User: Which surface does this nanobody cover on its target, the bacterial UPF0235 protein HT051_01075?
Target sequence: MLAVRLTPKSSRDGVDGAELHGEETYLKARVRALPSEGAANKALEKLIAKWLRVPGSSVSVAQGGKSRLKQVKIDGDPEELASKIEALLAS
Starting nanobody: EVQLVESGGGVVQPGGSLRLSCVASRINVLVLFMAWYRQTPGNQRDWLATIDIGGNAQYADSVKGRFTVSRDNAKNTVYLQMNSLRPEDTALYYCRDSLLGYWGQGTLVTVSS

Backbone model:
Amino acid sequence: MLAVRLTPKSSRDGVDGAELHGEETYLKARVRALPSEGAANKALEKLIAKWLRVPGSSVSVAQGGKSRLKQVKIDGDPEELASKIEALLAS
Amino acid sequence: EVQLVESGGGVVQPGGSLRLSCVASRINVLVLFMAWYRQTPGNQRDWLATIDIGGNAQYADSVKGRFTVSRDNAKNTVYLQMNSLRPEDTALYYCRDSLLGYWGQGTLVTVSS
Repeated sequence: MLAVRLTPKSSRDGVDGAELHGEETYLKARVRALPSEGAANKALEKLIAKWLRVPGSSVSVAQGGKSRLKQVKIDGDPEELASKIEALLAS
Repeated sequence: EVQLVESGGGVVQPGGSLRLSCVASRINVLVLFMAWYRQTPGNQRDWLATIDIGGNAQYADSVKGRFTVSRDNAKNTVYLQMNSLRPEDTALYYCRDSLLGYWGQGTLVTVSS
């Protein structure tokens, strides 16, 4: 599970990096989609799939449906995904 | 597989100091956000500090001023310097990849006279 803070109704789709706030750490993401519950979540799934270069079907919003703080499930090899995520955020 | 390994625990007298280490192994890249936690028997793990890749850190109020987190990116290692130790600091200390949620196995610190 990957914690994501989503900003809907943005001027662009993108991953803005990760943020530390006290004991919490989350990925920051923005989408153009409106904040209606299904549209923003589906846009986030597509964004994360594109960002990680994984199939769209492997990415789903598991928790936080109406909330800006989402838990995103990503199917795949945990070690490979961890390396991809850390490398993308460090570049 | 991602592995986090803590070390540096031991027995120390009150007022003493210890430095704990956490090494991320089997991952090709630096761990961007590393956190320290501790746990006493029968209790939840308590957050102590988190450090980002740039060396910026945030601390729990209970350890602010006594504990310092730092990192050596060349070794992919994060340290917890513990000063002015008290018997209530006795716990199992864990490191965690804060973004991805991986835990280490823990290292025991005992502060007793």

Expert: It covers the target's helix from P78 to A90 and the neighboring strands, which carry L2, A18, L20, T25 and Y26, along with the loop around E23. The surface mixes nonpolar side chains with glutamates. Numbering runs sequentially along each chain and follows no antibody scheme. All structures and effects on binding discussed here are computed, not measured.

User: With the starting nanobody as the incumbent, what does V31K+F33Y+S98Q do?

Expert: It gives a predicted loss. In the incumbent, V31 of CDR1 grazes the target's E86, F33 rests on A18, L20 and T25, and S98 of CDR3 hydrogen-bonds to T25. The new design has no reliable pose, so no single edit can be blamed.

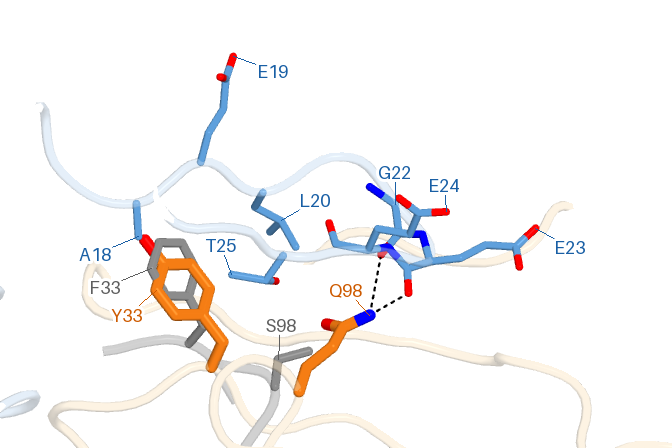
F33Y and S98Q near the target's A18, L20, E23 and T25, with old side chains gray, new ones orange and target residues blue. Here and below, any dashes link polar atoms that lie close in one sampled model; only those that persist from model to model count as bonds in the text.

User: What about Q58A in CDR2?

Expert: Predicted affinity is essentially unchanged. Q58 lies against the target's L20 and hydrogen-bonds to the G22 backbone, while alanine only brushes them. Those contacts seem dispensable, and the incumbent stays.

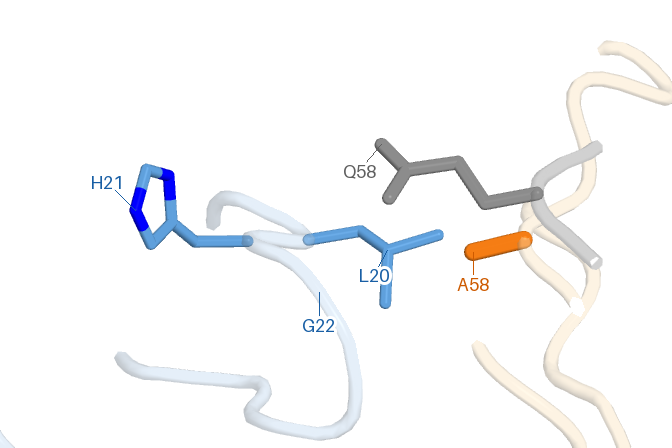
Q58A beside the target's L20, H21 and G22.

User: And T50M+Y102F?

Expert: The calculation disfavors it. T50 in CDR2 touches the target's L20, while Y102 in CDR3 leans on A82 and hydrogen-bonds to the P78 backbone. Phenylalanine lacks the hydroxyl for that bond and methionine needs more room than threonine, but without a dependable pose either explanation is a guess.

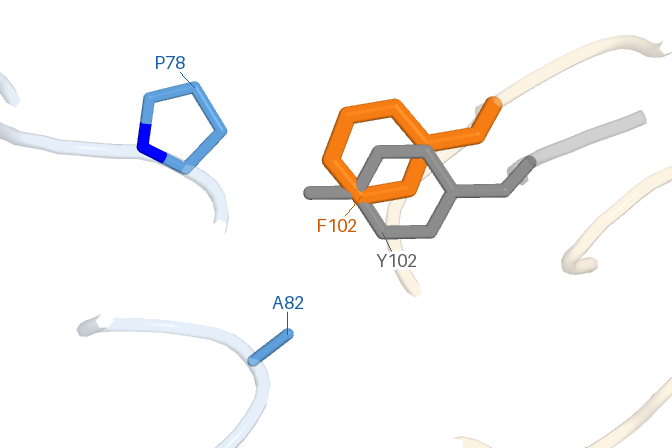
Y102F near the target's P78 and A82.

User: How does I27V+Y102I fare?

Expert: Predicted affinity is lower, and the binder's placement is uncertain. I27 in CDR1 has no lasting target contact, whereas isoleucine at 102 removes the ring and hydroxyl that face the target's A82 and P78. That makes Y102I the more obvious suspect, though it is not isolated.

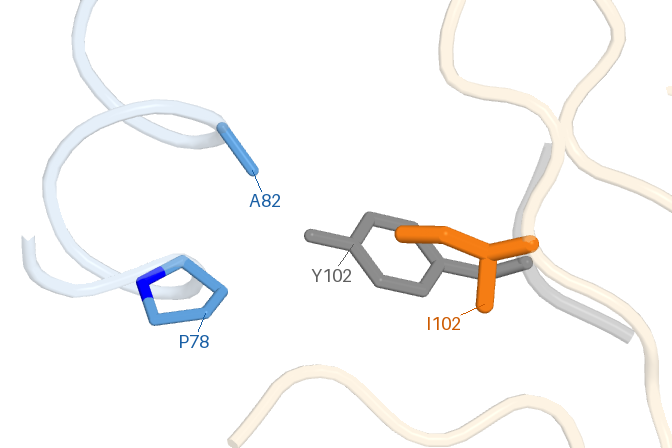
Y102I with the target's P78 and A82.

User: What happens with F33V alone?

Expert: It is a predicted loss, with no trustworthy pose. The binder's F33 spans the target's A18, L20 and T25. Valine is also hydrophobic but probably too short to cover that patch.

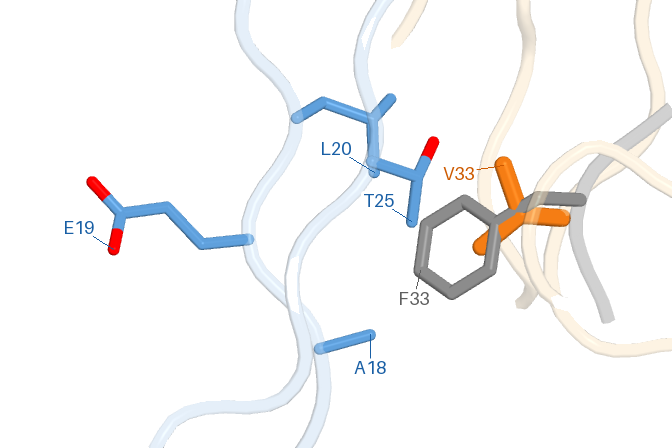
F33V facing the target's A18, L20 and T25.

User: And L30P in CDR1?

Expert: The calculation is about neutral. Leucine and proline both only skim the target's E86. Elsewhere, the binder's R26 gains contact with E79, and I27 with S83 and E86, while V2 leaves E79 and Y102 loses its bond to P78. These shifts may cancel out, and the edit is not kept.

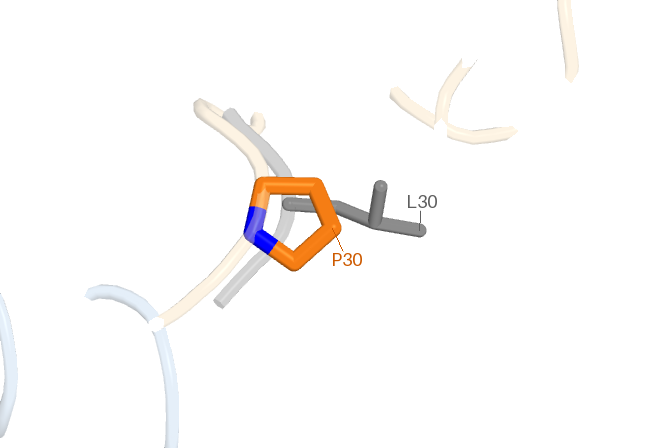
L30P, with no target residue close enough to be drawn.

User: What does F33L+L99V do?

Expert: This pair is disfavored by the calculation. L99 in CDR3 nestles among the target's L2, A18, T25 and Y26, next to the patch under F33. Shrinking both side chains plausibly leaves the strands poorly covered, though no firm pose emerges to confirm it.

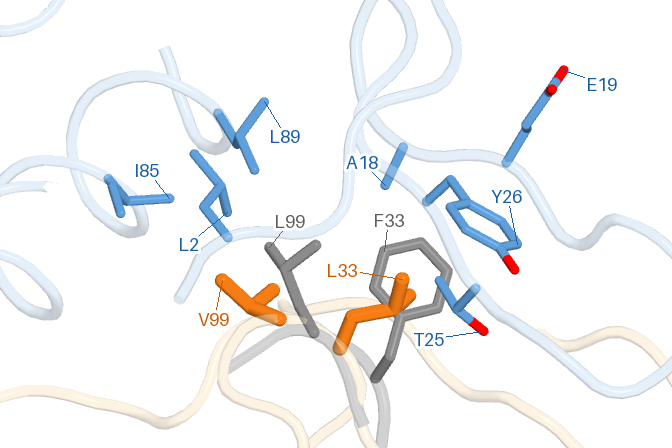
F33L and L99V near the target's L2, A18, T25 and Y26.

User: How about L32R+Q58Y+Y102F?

Expert: The result is a predicted loss, with the pose unresolved. L32 in CDR1 lies along the target's E86, L89 and A90, with a backbone hydrogen bond to E86. Arginine might suit the glutamate but not its nonpolar neighbors. The other edits also disturb contacts, at L20, G22 and P78, so the cause stays open.

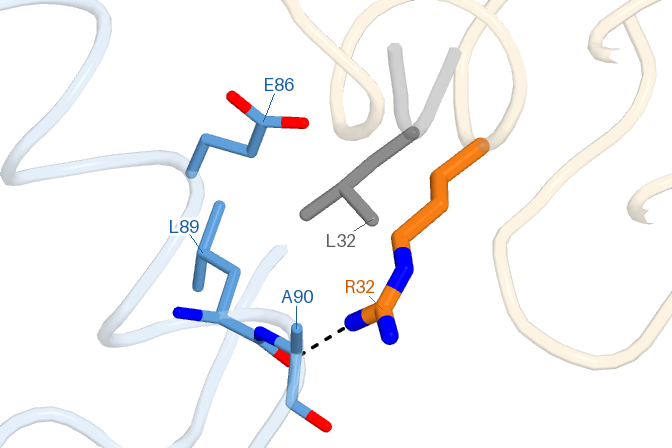
L32R beside the target's E86, L89 and A90.

User: And F33L+L99M?

Expert: Predicted affinity drops. Methionine keeps a long nonpolar side chain where L99 meets the target's strands, yet no convincing pose is found. As with F33L+L99V, the missing ring at 33 could be responsible, so neither design settles what position 99 tolerates.

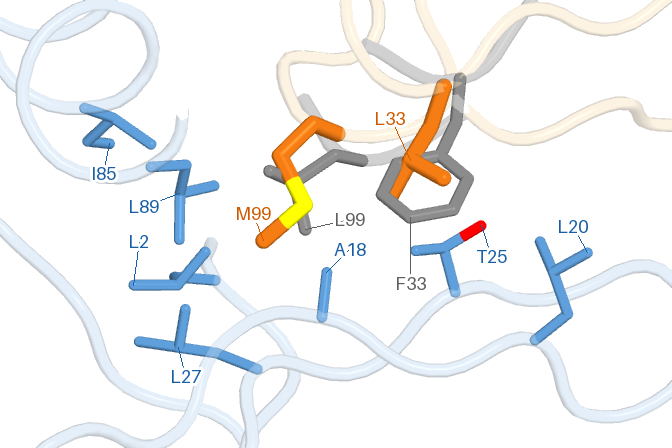
F33L and L99M near the target's L2, A18, L20 and T25.

User: What comes of R26V+I27P+V31K, all in CDR1?

Expert: A large predicted gain makes this the incumbent. Where R26 only grazes the target's E79, V26 sits against P78 and E79. K31 lies on E86, which valine hardly reaches, and its positive charge should suit that glutamate, although no salt bridge is seen. P27 makes no consistent contact but may stiffen the loop.

The binder also resettles along the helix: V2 moves from E79 to P78, N28 meets A82 and L32 meets I85, while E1 and V29 lose their contacts with E79 and E86. The credit belongs to the three edits together.

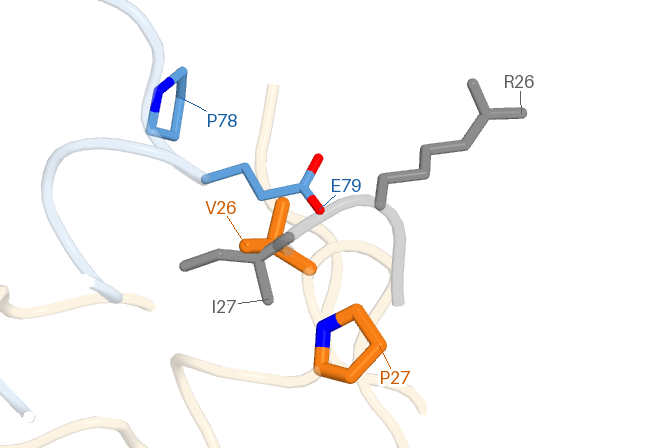
R26V and I27P by the target's P78 and E79, with the old binder laid onto the new pose.

User: What does S98Q do on this incumbent?

Expert: Predicted affinity is higher, and the edit is carried forward. Serine here touches only the target's T25. The longer glutamine hydrogen-bonds to T25 and to the backbone of G22 and E23, and rests against E23 and E24. Its amide can both donate and accept hydrogen bonds, which suits exposed loop backbone. The binder's framework Y37 also gains a bond to the E23 backbone.

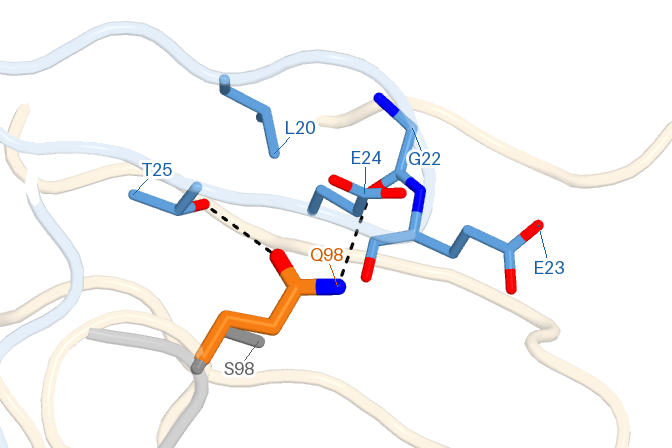
S98Q beside the target's G22, E23, E24 and T25.

User: With glutamates nearby, how does Q98K do?

Expert: It is strongly disfavored by the calculation. Lysine keeps a bond to the target's E23 backbone and touches T25, but loses the bonds to G22 and T25 and forms no salt bridge. The binder's Y37 also lets go of E23, and L99 of L2. Hydrogen-bonding pattern seems to matter more here than opposite charge.

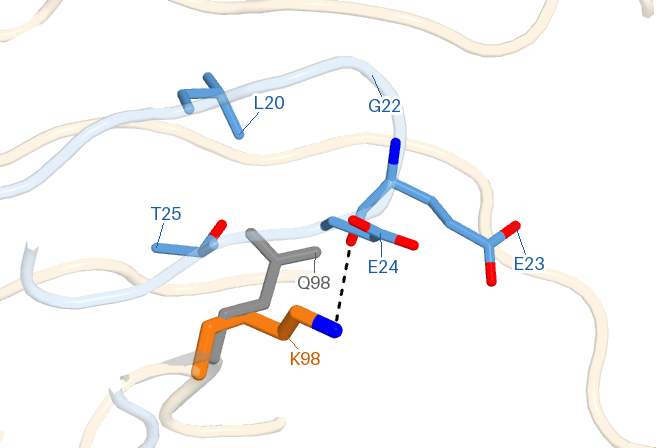
Q98K beside the target's G22, E23, E24 and T25.

User: And R96N+L99G in CDR3?

Expert: That brings a large predicted loss and no credible pose. R96 only brushes the target's E23, but in the incumbent L99 contacts L2, T25, Y26 and L27 and pairs its backbone with that of A3. Glycine removes the whole side chain, making it the likelier cause, though this pair cannot prove it.

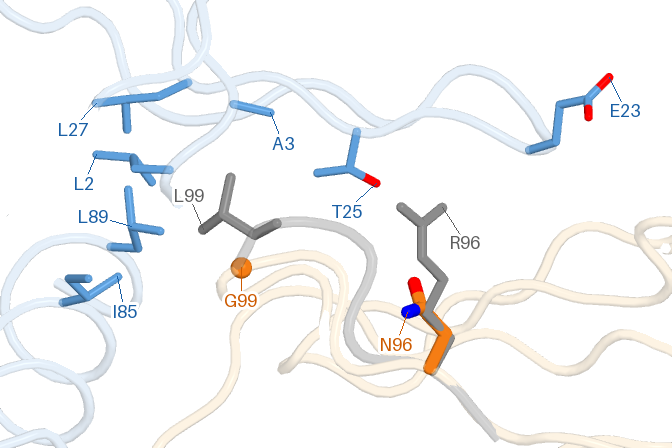
R96N and L99G near the target's L2, A3, E23 and T25, with the variant laid onto the earlier design's pose.

User: What about K31M?

Expert: Predicted affinity is far lower, and the pose becomes uncertain. Methionine is nearly as long as lysine but neutral, which suggests that the positive charge beside the target's E86 matters, beyond simply filling space.

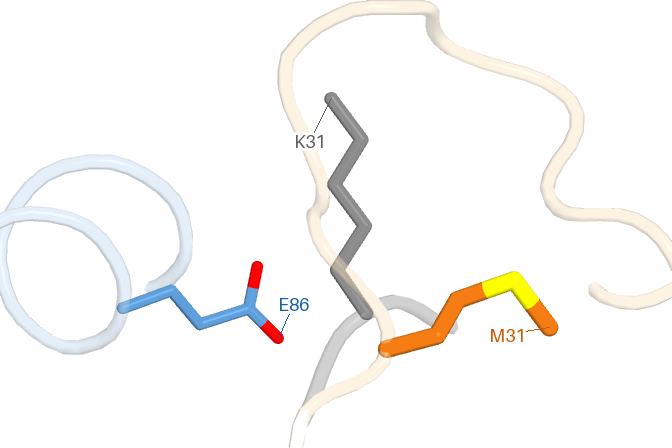
K31M next to the target's E86.

User: How does N28Q in CDR1 turn out?

Expert: The calculation disfavors it. N28 sits against the target's A82 and S83, whereas the longer glutamine touches E79 instead. The binder's L32 picks up A82, but I53 loses A90 and L100 loses its backbone bond to M1. The extra length may nudge the binder out of position.

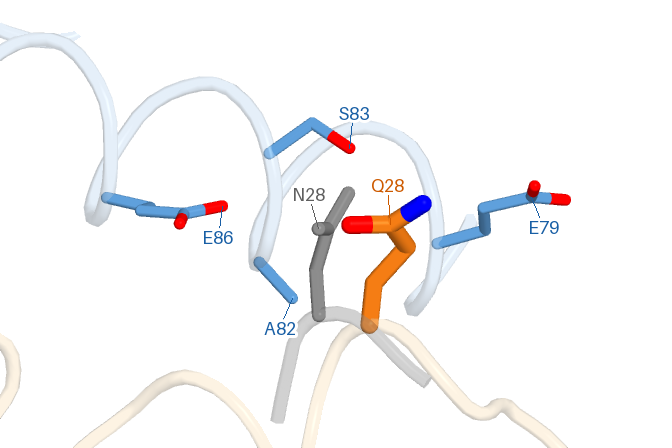
N28Q near the target's E79, A82, S83 and E86.

User: And K31V+I53V+Q98S?

Expert: The predicted loss is large. V31 hardly reaches the target's E86, and S98 keeps only the bond to T25. In CDR2, I53 covers E86, L89 and A90, while the shorter valine holds no stable contact. The binder's V2 and N28 also lose helix contacts, and new ones from E1, L32 and L100 do not compensate. Reversing S98Q probably contributes, but each edit's share is unknown.

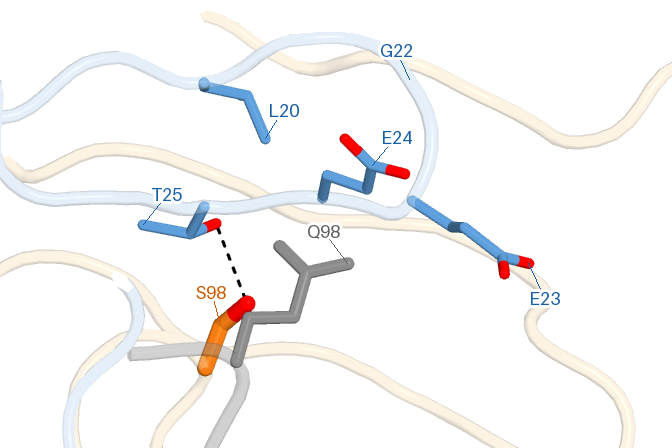
Q98S beside the target's G22, E23, E24 and T25.

User: What does L99G do by itself?

Expert: Predicted affinity falls sharply, with no reliable pose, so this edit is damaging even without R96N. Glycine cannot fill the space among the target's L2, T25, Y26 and L27, and its flexibility may also loosen the backbone pairing with A3.

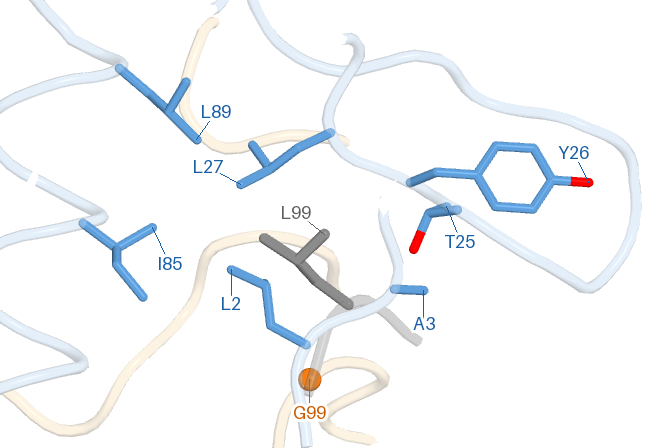
L99G among the target's L2, A3, T25, Y26 and L27.

User: How about F33Y+D97E?

Expert: It is favored by the calculation and becomes the incumbent. Y33 keeps a ring on the target's A18 and T25 but leaves L20. Neither residue at CDR3 position 97 holds a steady target contact. The new interactions lie elsewhere: the binder's R96 forms a salt bridge with E24, Y37 hydrogen-bonds to E24, and L32 reaches A82. Meanwhile N28 leaves A82 and S83, and W47 leaves G22. The benefit looks indirect and cannot be assigned to either edit.

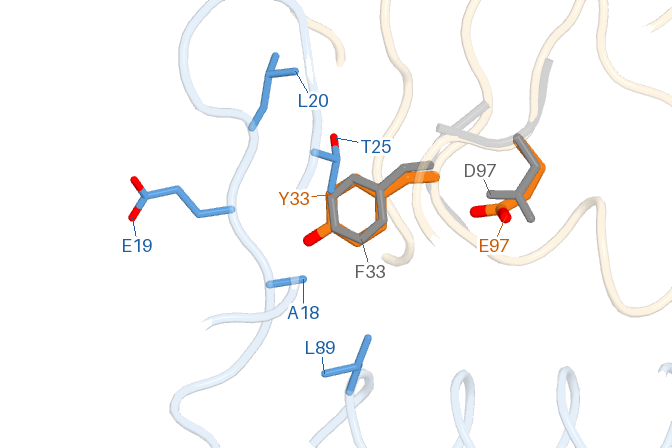
F33Y and D97E near the target's A18, L20, T25 and L89.

User: Which design is best overall?

Expert: The incumbent, R26V+I27P+V31K+F33Y+D97E+S98Q, has a confidently modelled interface and much higher predicted affinity than the start. It includes V31K, F33Y and S98Q, which together give a predicted loss on the starting nanobody, so an edit's value evidently depends on its surroundings.

Its sequence is: EVQLVESGGGVVQPGGSLRLSCVASVPNVLKLYMAWYRQTPGNQRDWLATIDIGGNAQYADSVKGRFTVSRDNAKNTVYLQMNSLRPEDTALYYCREQLLGYWGQGTLVTVSS

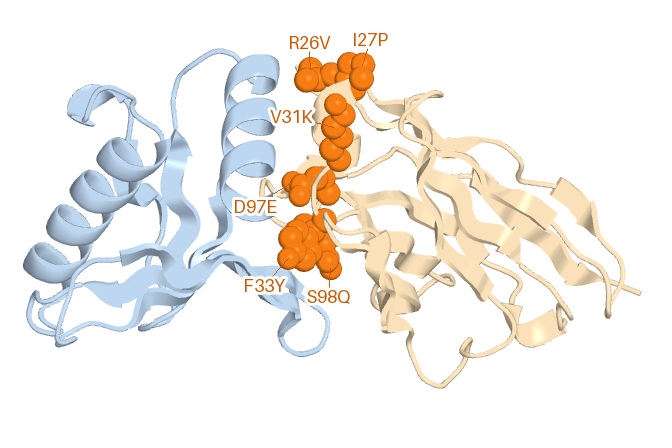
The whole final complex, with the target pale blue, the binder pale orange and side chains that differ from the start as orange spheres.

User: So what does this target want from a binder?

Expert: Along the target's helix, the predictions favor lysine at binder position 31 beside E86, with nonpolar cover around it: V26 on P78 and E79, L32 on A82 and I85, and I53 on L89 and A90. On the strands, they favor an aromatic ring at 33 over A18 and T25, and leucine at 99 against T25, Y26 and L27, with the backbones of L99 and L100 bonding to the target's A3 and M1. Around E23 they favor polar partners: glutamine at 98 for the loop backbone and T25, and Y37 and R96 for E24.

They argue against glycine at 99, methionine at 31, lysine at 98, glutamine at 28 and valine at 33. Every design replacing Y102 also shows a predicted loss, though always with other edits present. Positions 30 and 58 appear more forgiving, at least toward proline and alanine respectively in the starting nanobody.